User: The target is a bacterial HTH arsR-type domain-containing protein.

Target sequence: MSPRKCVNLESSESTPVPDRSQDDAELARLAWAIAHPARVRILRLLLAQEACVCGDLVSQLDLAQSTVSQHLKILKESGLVVGEIDGVKTCYGVNPAALRRLRVLIAEF

Starting nanobody, numbered sequentially rather than by an antibody scheme: DVQLVESGGGLVQAGGSLRLSCAASGFKFEIWAMYWGRQAPGKGREWVSGINRFGTKTAYASSVKGRFTISRDNAKNTLYLQMNNLKPEDTALYYCARGKGSNSLSSLSAMGHWGQGTQVTVSS

Co-folded model of the target and the binder:
């Protein structure tokens, strides 16, 4: 059996790219938000808890407070993490709808 | 503002059933552990049941285990307590409460904001 050959995108034999621009943008935003080991660890920490986490994430992560804050900002802006002020503390949890959406988008590959 | 509004209480004969509901608003319900507590006449508040934010883990006080079932509907921001085989000692003001971000589902100290309560009275 001959080995598979690469597709020549300049030929009429190539398959057109489906127009999935909105889903592609959404997948890219969600994937970018998790594309750092520290952010994966934050998500795992939050998912391991029975409730949202208030206060001291810094002690669990062996990172500077400013670094943890920046990672949380990235995760919140993506929609993967929800933050909520409760008195003087901010409490964080994973947004299950956003995480489910990411799984669906990945599965479509 | 955290708002927790309980309903479904009432007078019921011993052995009967009631279903309590708690409508939650003013916070992101889906990230918080939720709890039921109660206060019998002349007694302090006690923890009755807890449920994790996913609805996949629950805990019950020994006095209600096997008779009460906690559940939640995160799409409707609602917490429930199904109470079966009610006894006169279950007579109390029942409170819905949001957690404080603790992992414990089974302690009074994990319960944060409390609602106004709904009265359950079990006659013999």
């Amino acid at each position: 059996m001959s080995p598979r050959k690469c597709v020549n995108l300049e030929s009429s034999e190539s398959t057109p790219v489906p127009d999935r621009s909105q889903d592609d943008a959404e997948l890219a935003r969600l994937a970018w938000a998790i594309a750092h080991p520290a952010r994966v660890r934050i998500l795992r920490l939050l998912l391991a808890q029975e409730a949202c986490v208030c206060g001291d994430l810094v002690s669990q992560l062996d990172l500077a407070q400013s670094t943890v804050s920046q990672h949380l900002k990235i995760l919140k802006e993506s929609g993967l993490v929800v933050g909520e002020i409760d008195g003087v503390k901010t409490c964080y949890g994973v947004n299950p709808a956003a995480l489910r959406r990411l799984r669906v988008l990945i599965a479509e590959f | 503002d955290v708002q927790l509004v309980e309903s479904g209480g009432g007078l019921v004969q011993a052995g009967g059933s009631l279903r309590l509901s708690c409508a939650a608003s003013g916070f992101k319900f889906e990230i918080w552990a939720m709890y039921w507590g109660r206060q019998a006449p002349g007694k302090g508040r006690e923890w009755v049941s807890g449920i994790n934010r996913f609805g996949t883990k629950t805990a019950y006080a020994s006095s209600v285990k096997g008779r009460f079932t906690i559940s939640r509907d995160n799409a409707k921001n609602t917490l429930y307590l199904q109470m079966n085989n009610l006894k006169p000692e279950d007579t109390a003001l029942y409170y819905c409460a949001r957690g404080k971000g603790s992992n414990s589902l089974s302690s009074l100290s994990a319960m944060g904001h409390w609602g106004q309560g709904t009265q359950v009275t079990v006659s013999s």

Advisor: All structures and binding outcomes here are predictions, with no experimental measurements behind them.

User: What does the first step, I31F in the binder's CDR1, do?

Advisor: Binder Ile31 rests against target Cys52, Val82 and Gly93, and its backbone hydrogen-bonds to that of Cys52. The edit is expected to reduce affinity, so Ile31 stays. The variant has no reliable bound arrangement, but a rigid aromatic ring may be too bulky for this patch.

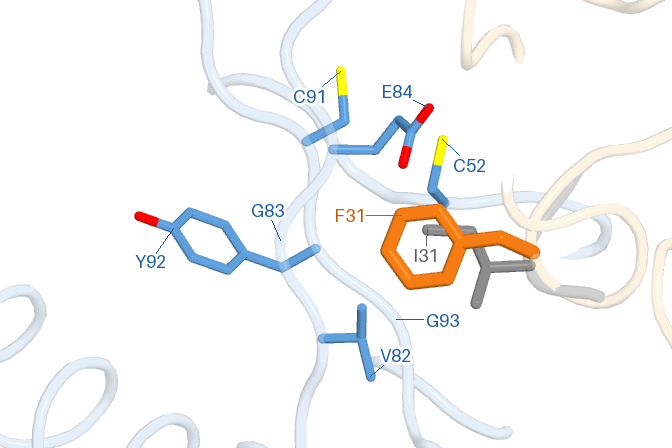
I31F near target Cys52, Val82 and Gly93, with the old side chain in gray, the new one in orange and target residues in blue. Each close-up shows one of several predicted models, with close polar atoms joined by dashes; only those that persist from model to model count as bonds in the text.

User: And I31V at the same position?

Advisor: This trims a carbon from the side chain that meets target Cys52, Val82 and Gly93. Predicted affinity decreases, and the starting design remains the best so far. The variant's contacts are uncertain, though valine plausibly fills the space less completely.

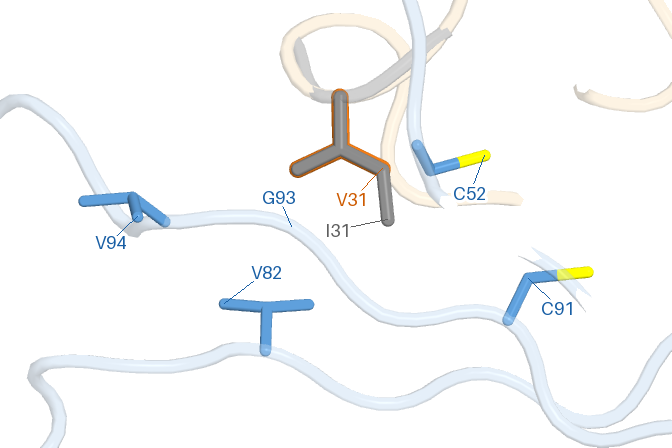
I31V laid onto the earlier design's pose, near target Cys52, Val82 and Gly93.

User: What about K28T, also in CDR1?

Advisor: Binder Lys28 lies against target Val82 and Glu84, hydrogen-bonds to the backbone of target Gly83, and bonds to Glu84 through its own backbone. Predicted binding is improved, and K28T is carried forward.

Thr28 keeps the backbone bond to Glu84 and adds one from its side chain. A hydroxyl held close to the main chain seems to suit that carboxylate, enough to offset losing lysine's other contacts and a bond from binder Arg53 to the backbone of target Leu46.

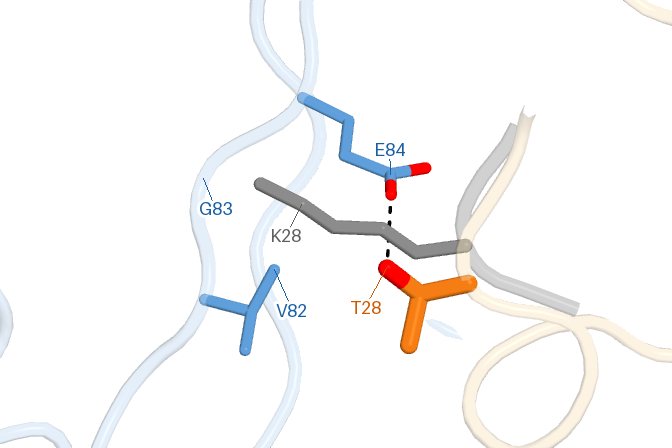
K28T beside target Val82, Gly83 and Glu84.

User: How do G101E and N103H fare together in CDR3?

Advisor: Binder Gly101 only grazes target Ala51, Cys52 and Cys54. Binder Asn103 hydrogen-bonds to target Gln49 and the backbone of Glu50, and also leans on Glu50. The pair is predicted to bind far worse and is dropped. No dependable complex emerges. Glutamate might crowd the space beside glycine, but this step cannot separate the two edits.

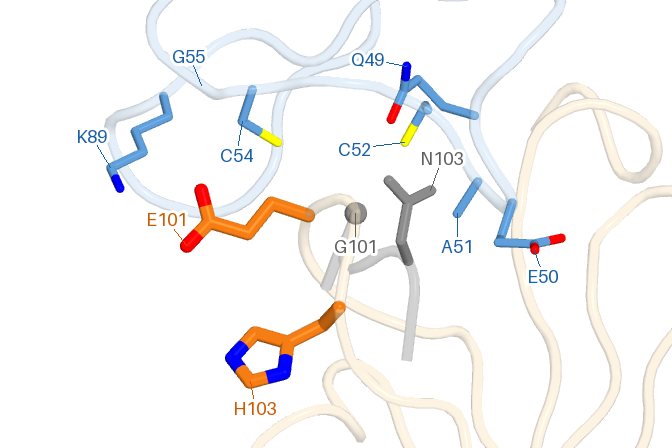
G101E and N103H with target Gln49, Glu50, Ala51, Cys52 and Cys54.

User: What happens with R98Q?

Advisor: Arg98, in the binder's CDR3, forms a salt bridge with target Asp86. Predicted affinity decreases sharply, so arginine is kept. Where the variant would sit is unclear, but glutamine is shorter and neutral, making loss of the charge pair the likely cause.

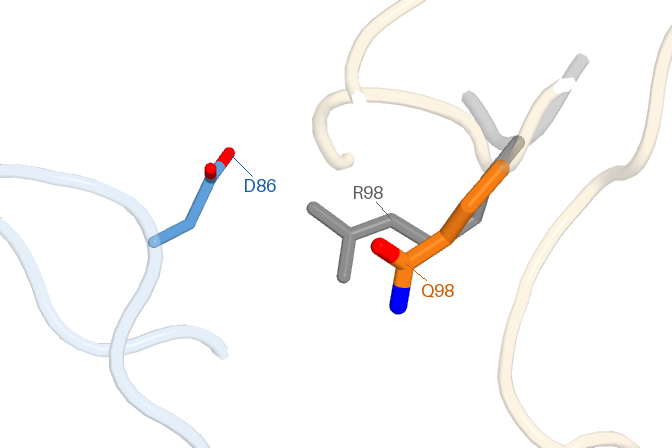
R98Q opposite target Asp86.

User: What does G101T do on its own?

Advisor: It adds a branched side chain where binder Gly101 brushes target Ala51, Cys52 and Cys54. Predicted binding is reduced, and glycine stays. With no trustworthy placement to inspect, I can only infer that room is limited or that the loop needs glycine's backbone freedom.

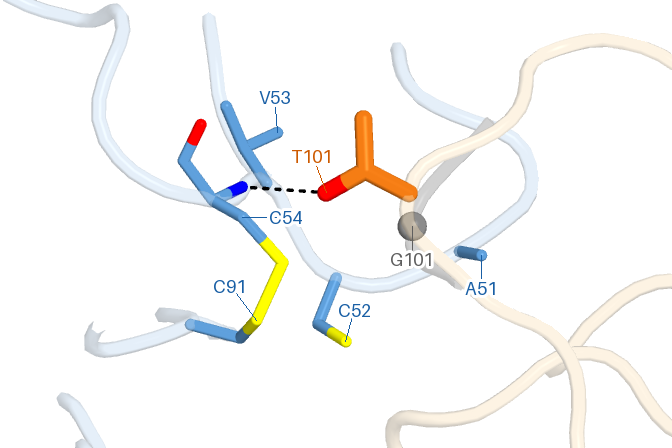
G101T near target Ala51, Cys52 and Cys54.

User: The next step pairs E30F with A33R. What follows?

Advisor: Binder Glu30 sits against target Pro96, while binder Ala33 makes only faint contact with target Glu50 and Ala51. Together the edits are expected to reduce affinity greatly, and neither is retained. The new contacts cannot be read with confidence. Both edits add bulk, and either or both could be responsible.

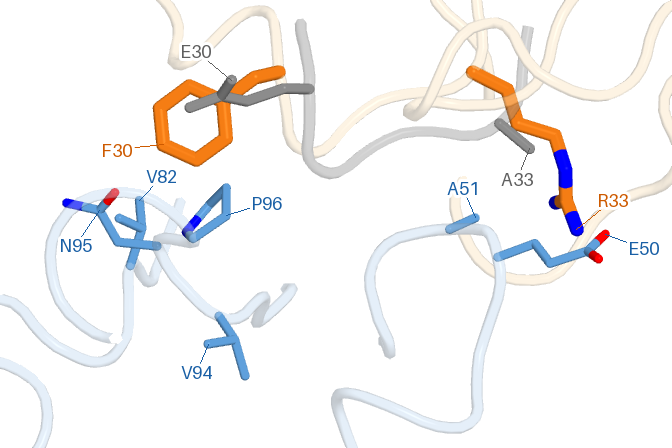
E30F and A33R with target Glu50, Ala51 and Pro96.

User: And R53I, in CDR2?

Advisor: Binder Arg53 lies along target Glu50 and Ala51, pairs backbone to backbone with Glu50, and hydrogen-bonds to the backbone of target Val94. The variant is predicted to bind much worse, so Arg53 remains. No clear binding mode is found. Isoleucine has neither arginine's reach nor its side-chain hydrogen-bond donors, which probably matters beside exposed backbone carbonyls.

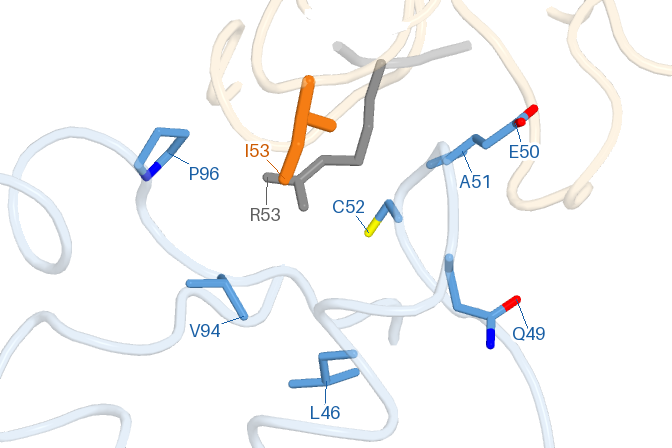
R53I among target Leu46, Glu50, Ala51 and Val94.

User: What comes of T28L?

Advisor: Binder Thr28 hydrogen-bonds to target Glu84 through both backbone and side chain. With leucine, predicted binding is greatly reduced, and the K28T variant is still the best design so far. The modelled placement is unreliable, but leucine is larger and has no hydroxyl to offer Glu84, which may explain the loss.

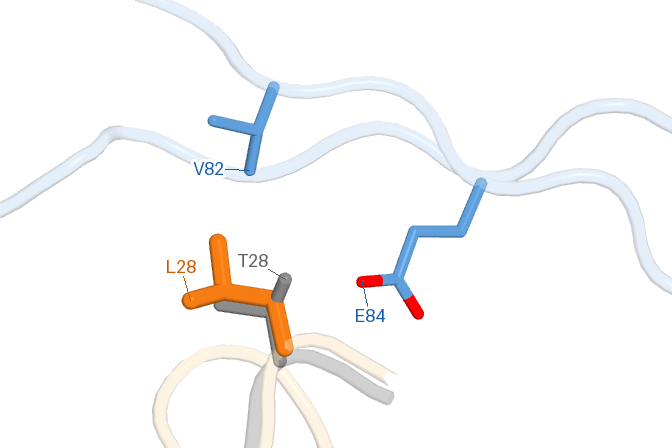
T28L beside target Val82 and Glu84.

User: How about I31L together with N52G?

Advisor: Binder Ile31 covers target Cys52, Val82 and Gly93, and binder Asn52 touches and hydrogen-bonds to target Glu50. Predicted binding is essentially unchanged, and the pair is not adopted.

Leu31 reproduces isoleucine's contacts, including the backbone bond, suggesting that an aliphatic side chain of this size fits. Binder Gly52 hardly reaches Glu50. Binder Lys57 also loses its salt bridge to Glu50, and binder Asn103 loses its bond to target Gln49 and its packing against Glu50. The contacts do not explain why these losses cost so little.

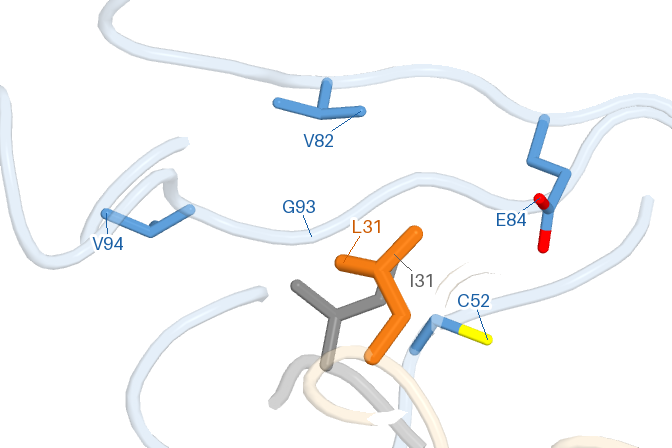
I31L near target Cys52, Val82 and Gly93.

User: What do F54D and N103L do in combination?

Advisor: In the best design so far, binder Phe54 just skims target Leu47 and Gln49, while binder Asn103 hydrogen-bonds to Gln49 and the backbone of target Glu50. Predicted affinity increases greatly, and both edits are carried forward.

Neither Asp54 nor Leu103 holds a lasting contact with the target. The gains appear in their neighbours: binder Arg53 now hydrogen-bonds to the backbones of target Leu47 and Gln49, and binder Ser102 pairs backbone to backbone with target Cys52. The loops may settle more favorably against the target, though neither edit can be credited alone.

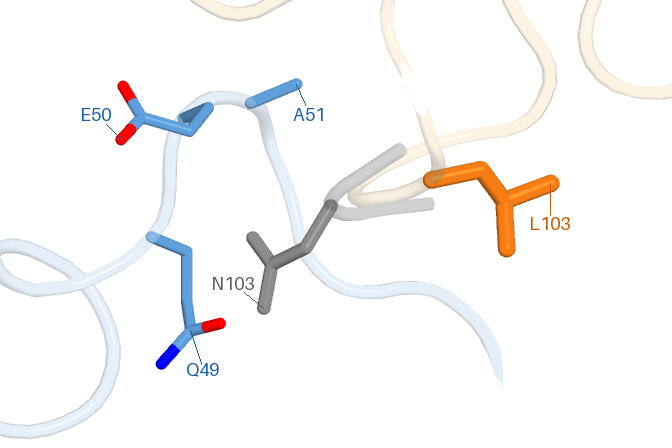
N103L with target Gln49, Glu50 and Ala51.

User: On that design, what does T28N do?

Advisor: Binder Thr28 here touches target Val82 as well as bonding to Glu84 through backbone and side chain. The edit is expected to reduce affinity substantially, so threonine stays. The variant's position on the target is uncertain. Asparagine can donate hydrogen bonds too, which suggests that threonine's shape matters along with its polarity.

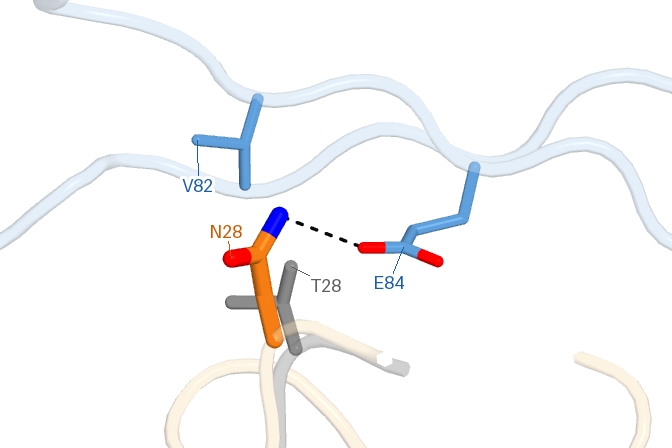
T28N beside target Val82 and Glu84.

User: What about R98S?

Advisor: This replaces the binder arginine that pairs with target Asp86. The variant is predicted to bind far worse and is set aside. It gives no convincing complex, but serine, like glutamine, cannot form a salt bridge, so both results point to a need for a long, positively charged side chain.

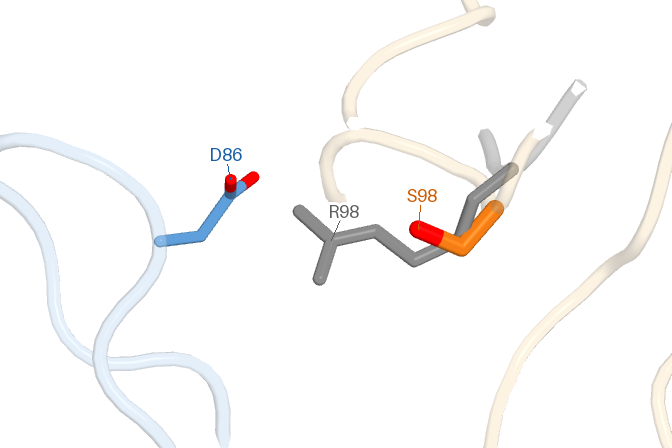
R98S opposite target Asp86.

User: And if T28N is combined with S102L?

Advisor: Binder Thr28 engages target Val82 and Glu84, while binder Ser102 hydrogen-bonds to target Gln49 and shares a backbone bond with target Cys52. Predicted binding is strongly reduced, and neither edit is kept.

Asn28 retains the backbone bond and rests against Glu84, but lacks the side-chain bond and the Val82 contact. Leu102 has no persistent contact with the target. Losing serine's bonds may hurt, but T28N alone already brings a large predicted loss, so the share due to S102L is unknown.

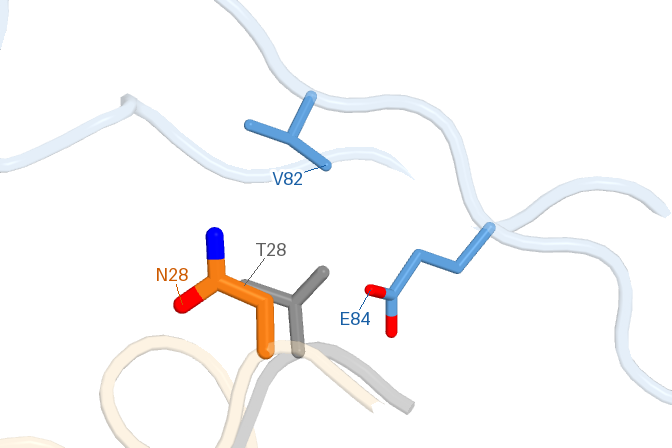
T28N, from the step pairing it with S102L, beside target Val82 and Glu84.

User: What does T28K do, restoring the starting residue?

Advisor: It removes the binder threonine that touches target Val82 and offers its hydroxyl to Glu84. Predicted affinity decreases steeply, so Thr28 stays. Lysine's contacts cannot be assigned reliably this time. A flexible positive side chain near Glu84 is apparently no substitute for a short, well-placed hydroxyl.

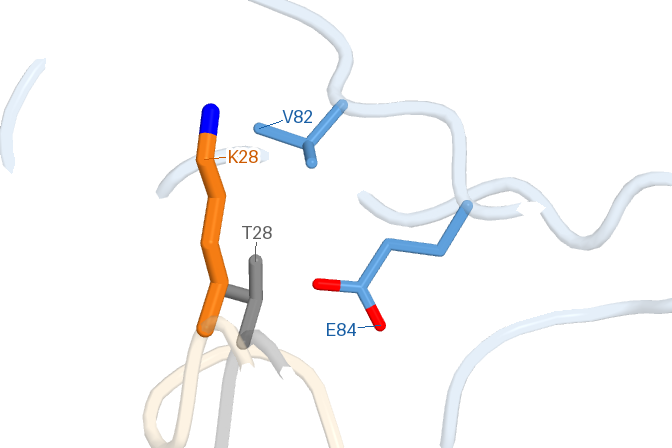
T28K beside target Val82 and Glu84.

User: How does E30V fare?

Advisor: Binder Glu30 rests on target Pro96. The edit is expected to enhance affinity, and it joins the best design so far. Val30 touches the same proline, so no new partner accounts for the gain. A compact nonpolar side chain probably suits the proline ring better than a carboxylate, which prefers to stay in water.

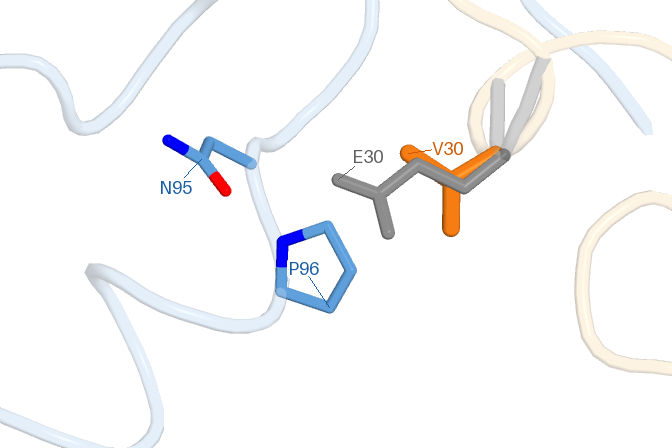
E30V near target Asn95 and Pro96.

User: What does I31F do with Val30 next to it?

Advisor: Binder Ile31 still contacts target Cys52, Val82 and Gly93, with its backbone bond to Cys52. The variant is predicted to bind much worse, and isoleucine is retained. Again no bound arrangement is well supported. Phenylalanine fares poorly in both backgrounds, consistent with a site too tight for its ring.

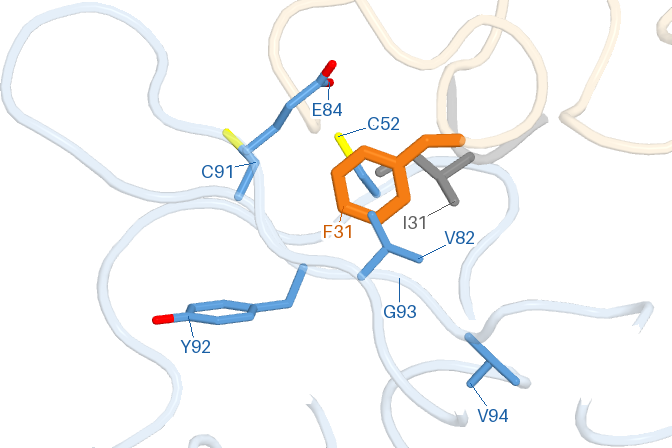
I31F among target Cys52, Val82, Cys91 and Gly93.

User: And R53A?

Advisor: Binder Arg53 now hydrogen-bonds to the backbones of target Leu47 and Gln49, lies along Glu50 and Ala51, and pairs its own backbone with that of Glu50. Predicted binding is severely reduced, so Arg53 stays. The resulting geometry is uncertain, but a methyl group could supply none of the side-chain bonds and little of the packing.

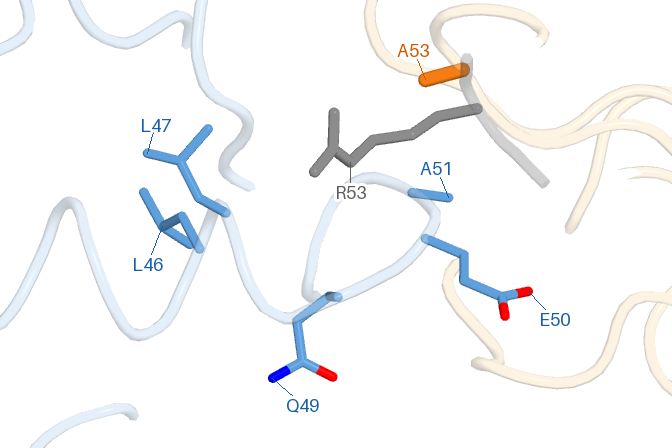
R53A with target Leu47, Gln49, Glu50 and Ala51.

User: Which design comes out best overall?

Advisor: The one carrying K28T, E30V, F54D and N103L. It is predicted to bind far better than the starting nanobody, and its interface is modelled with confidence.

Its sequence is: DVQLVESGGGLVQAGGSLRLSCAASGFTFVIWAMYWGRQAPGKGREWVSGINRDGTKTAYASSVKGRFTISRDNAKNTLYLQMNNLKPEDTALYYCARGKGSLSLSSLSAMGHWGQGTQVTVSS

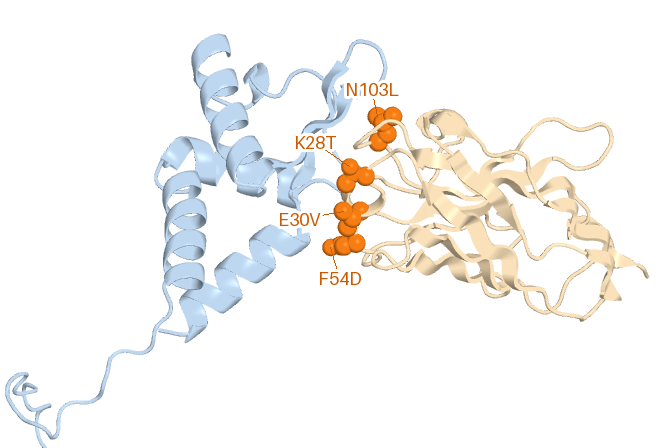
The whole final complex, with the target in pale blue, the binder in pale orange and side chains that differ from the start as orange spheres.

User: What does this target want from a binder?

Advisor: The predictions favor a closely fitted CDR1. Binder position 28 does best with threonine, whose hydroxyl meets target Glu84, and position 30 with a small nonpolar valine against target Pro96. Position 31 suits isoleucine on target Cys52, Val82 and Gly93, and leucine makes the same contacts, though it appears only in a paired edit. Binder Trp32, never varied, lies against target Cys52, Cys54, Asp86 and Cys91 and hydrogen-bonds to Glu84.

In the other loops, the favored contacts are mostly polar. Binder Arg53 reaches the target backbone at Leu47 and Gln49, binder Arg98 pairs with target Asp86, and binder Ser102 bonds to target Gln49 and Cys52. Binder Asn52 and Lys57 engage target Glu50, although their importance is less clear. Binder Asp54 and Leu103 are favored as a pair, perhaps for their effect on neighbouring residues.

On the binder, the predictions argue against replacing Arg53 or Arg98 with shorter neutral residues, and against lysine, leucine or asparagine at 28, phenylalanine or valine at 31, and added bulk at Gly101. E30F and A33R are disfavored together, with their separate effects unknown.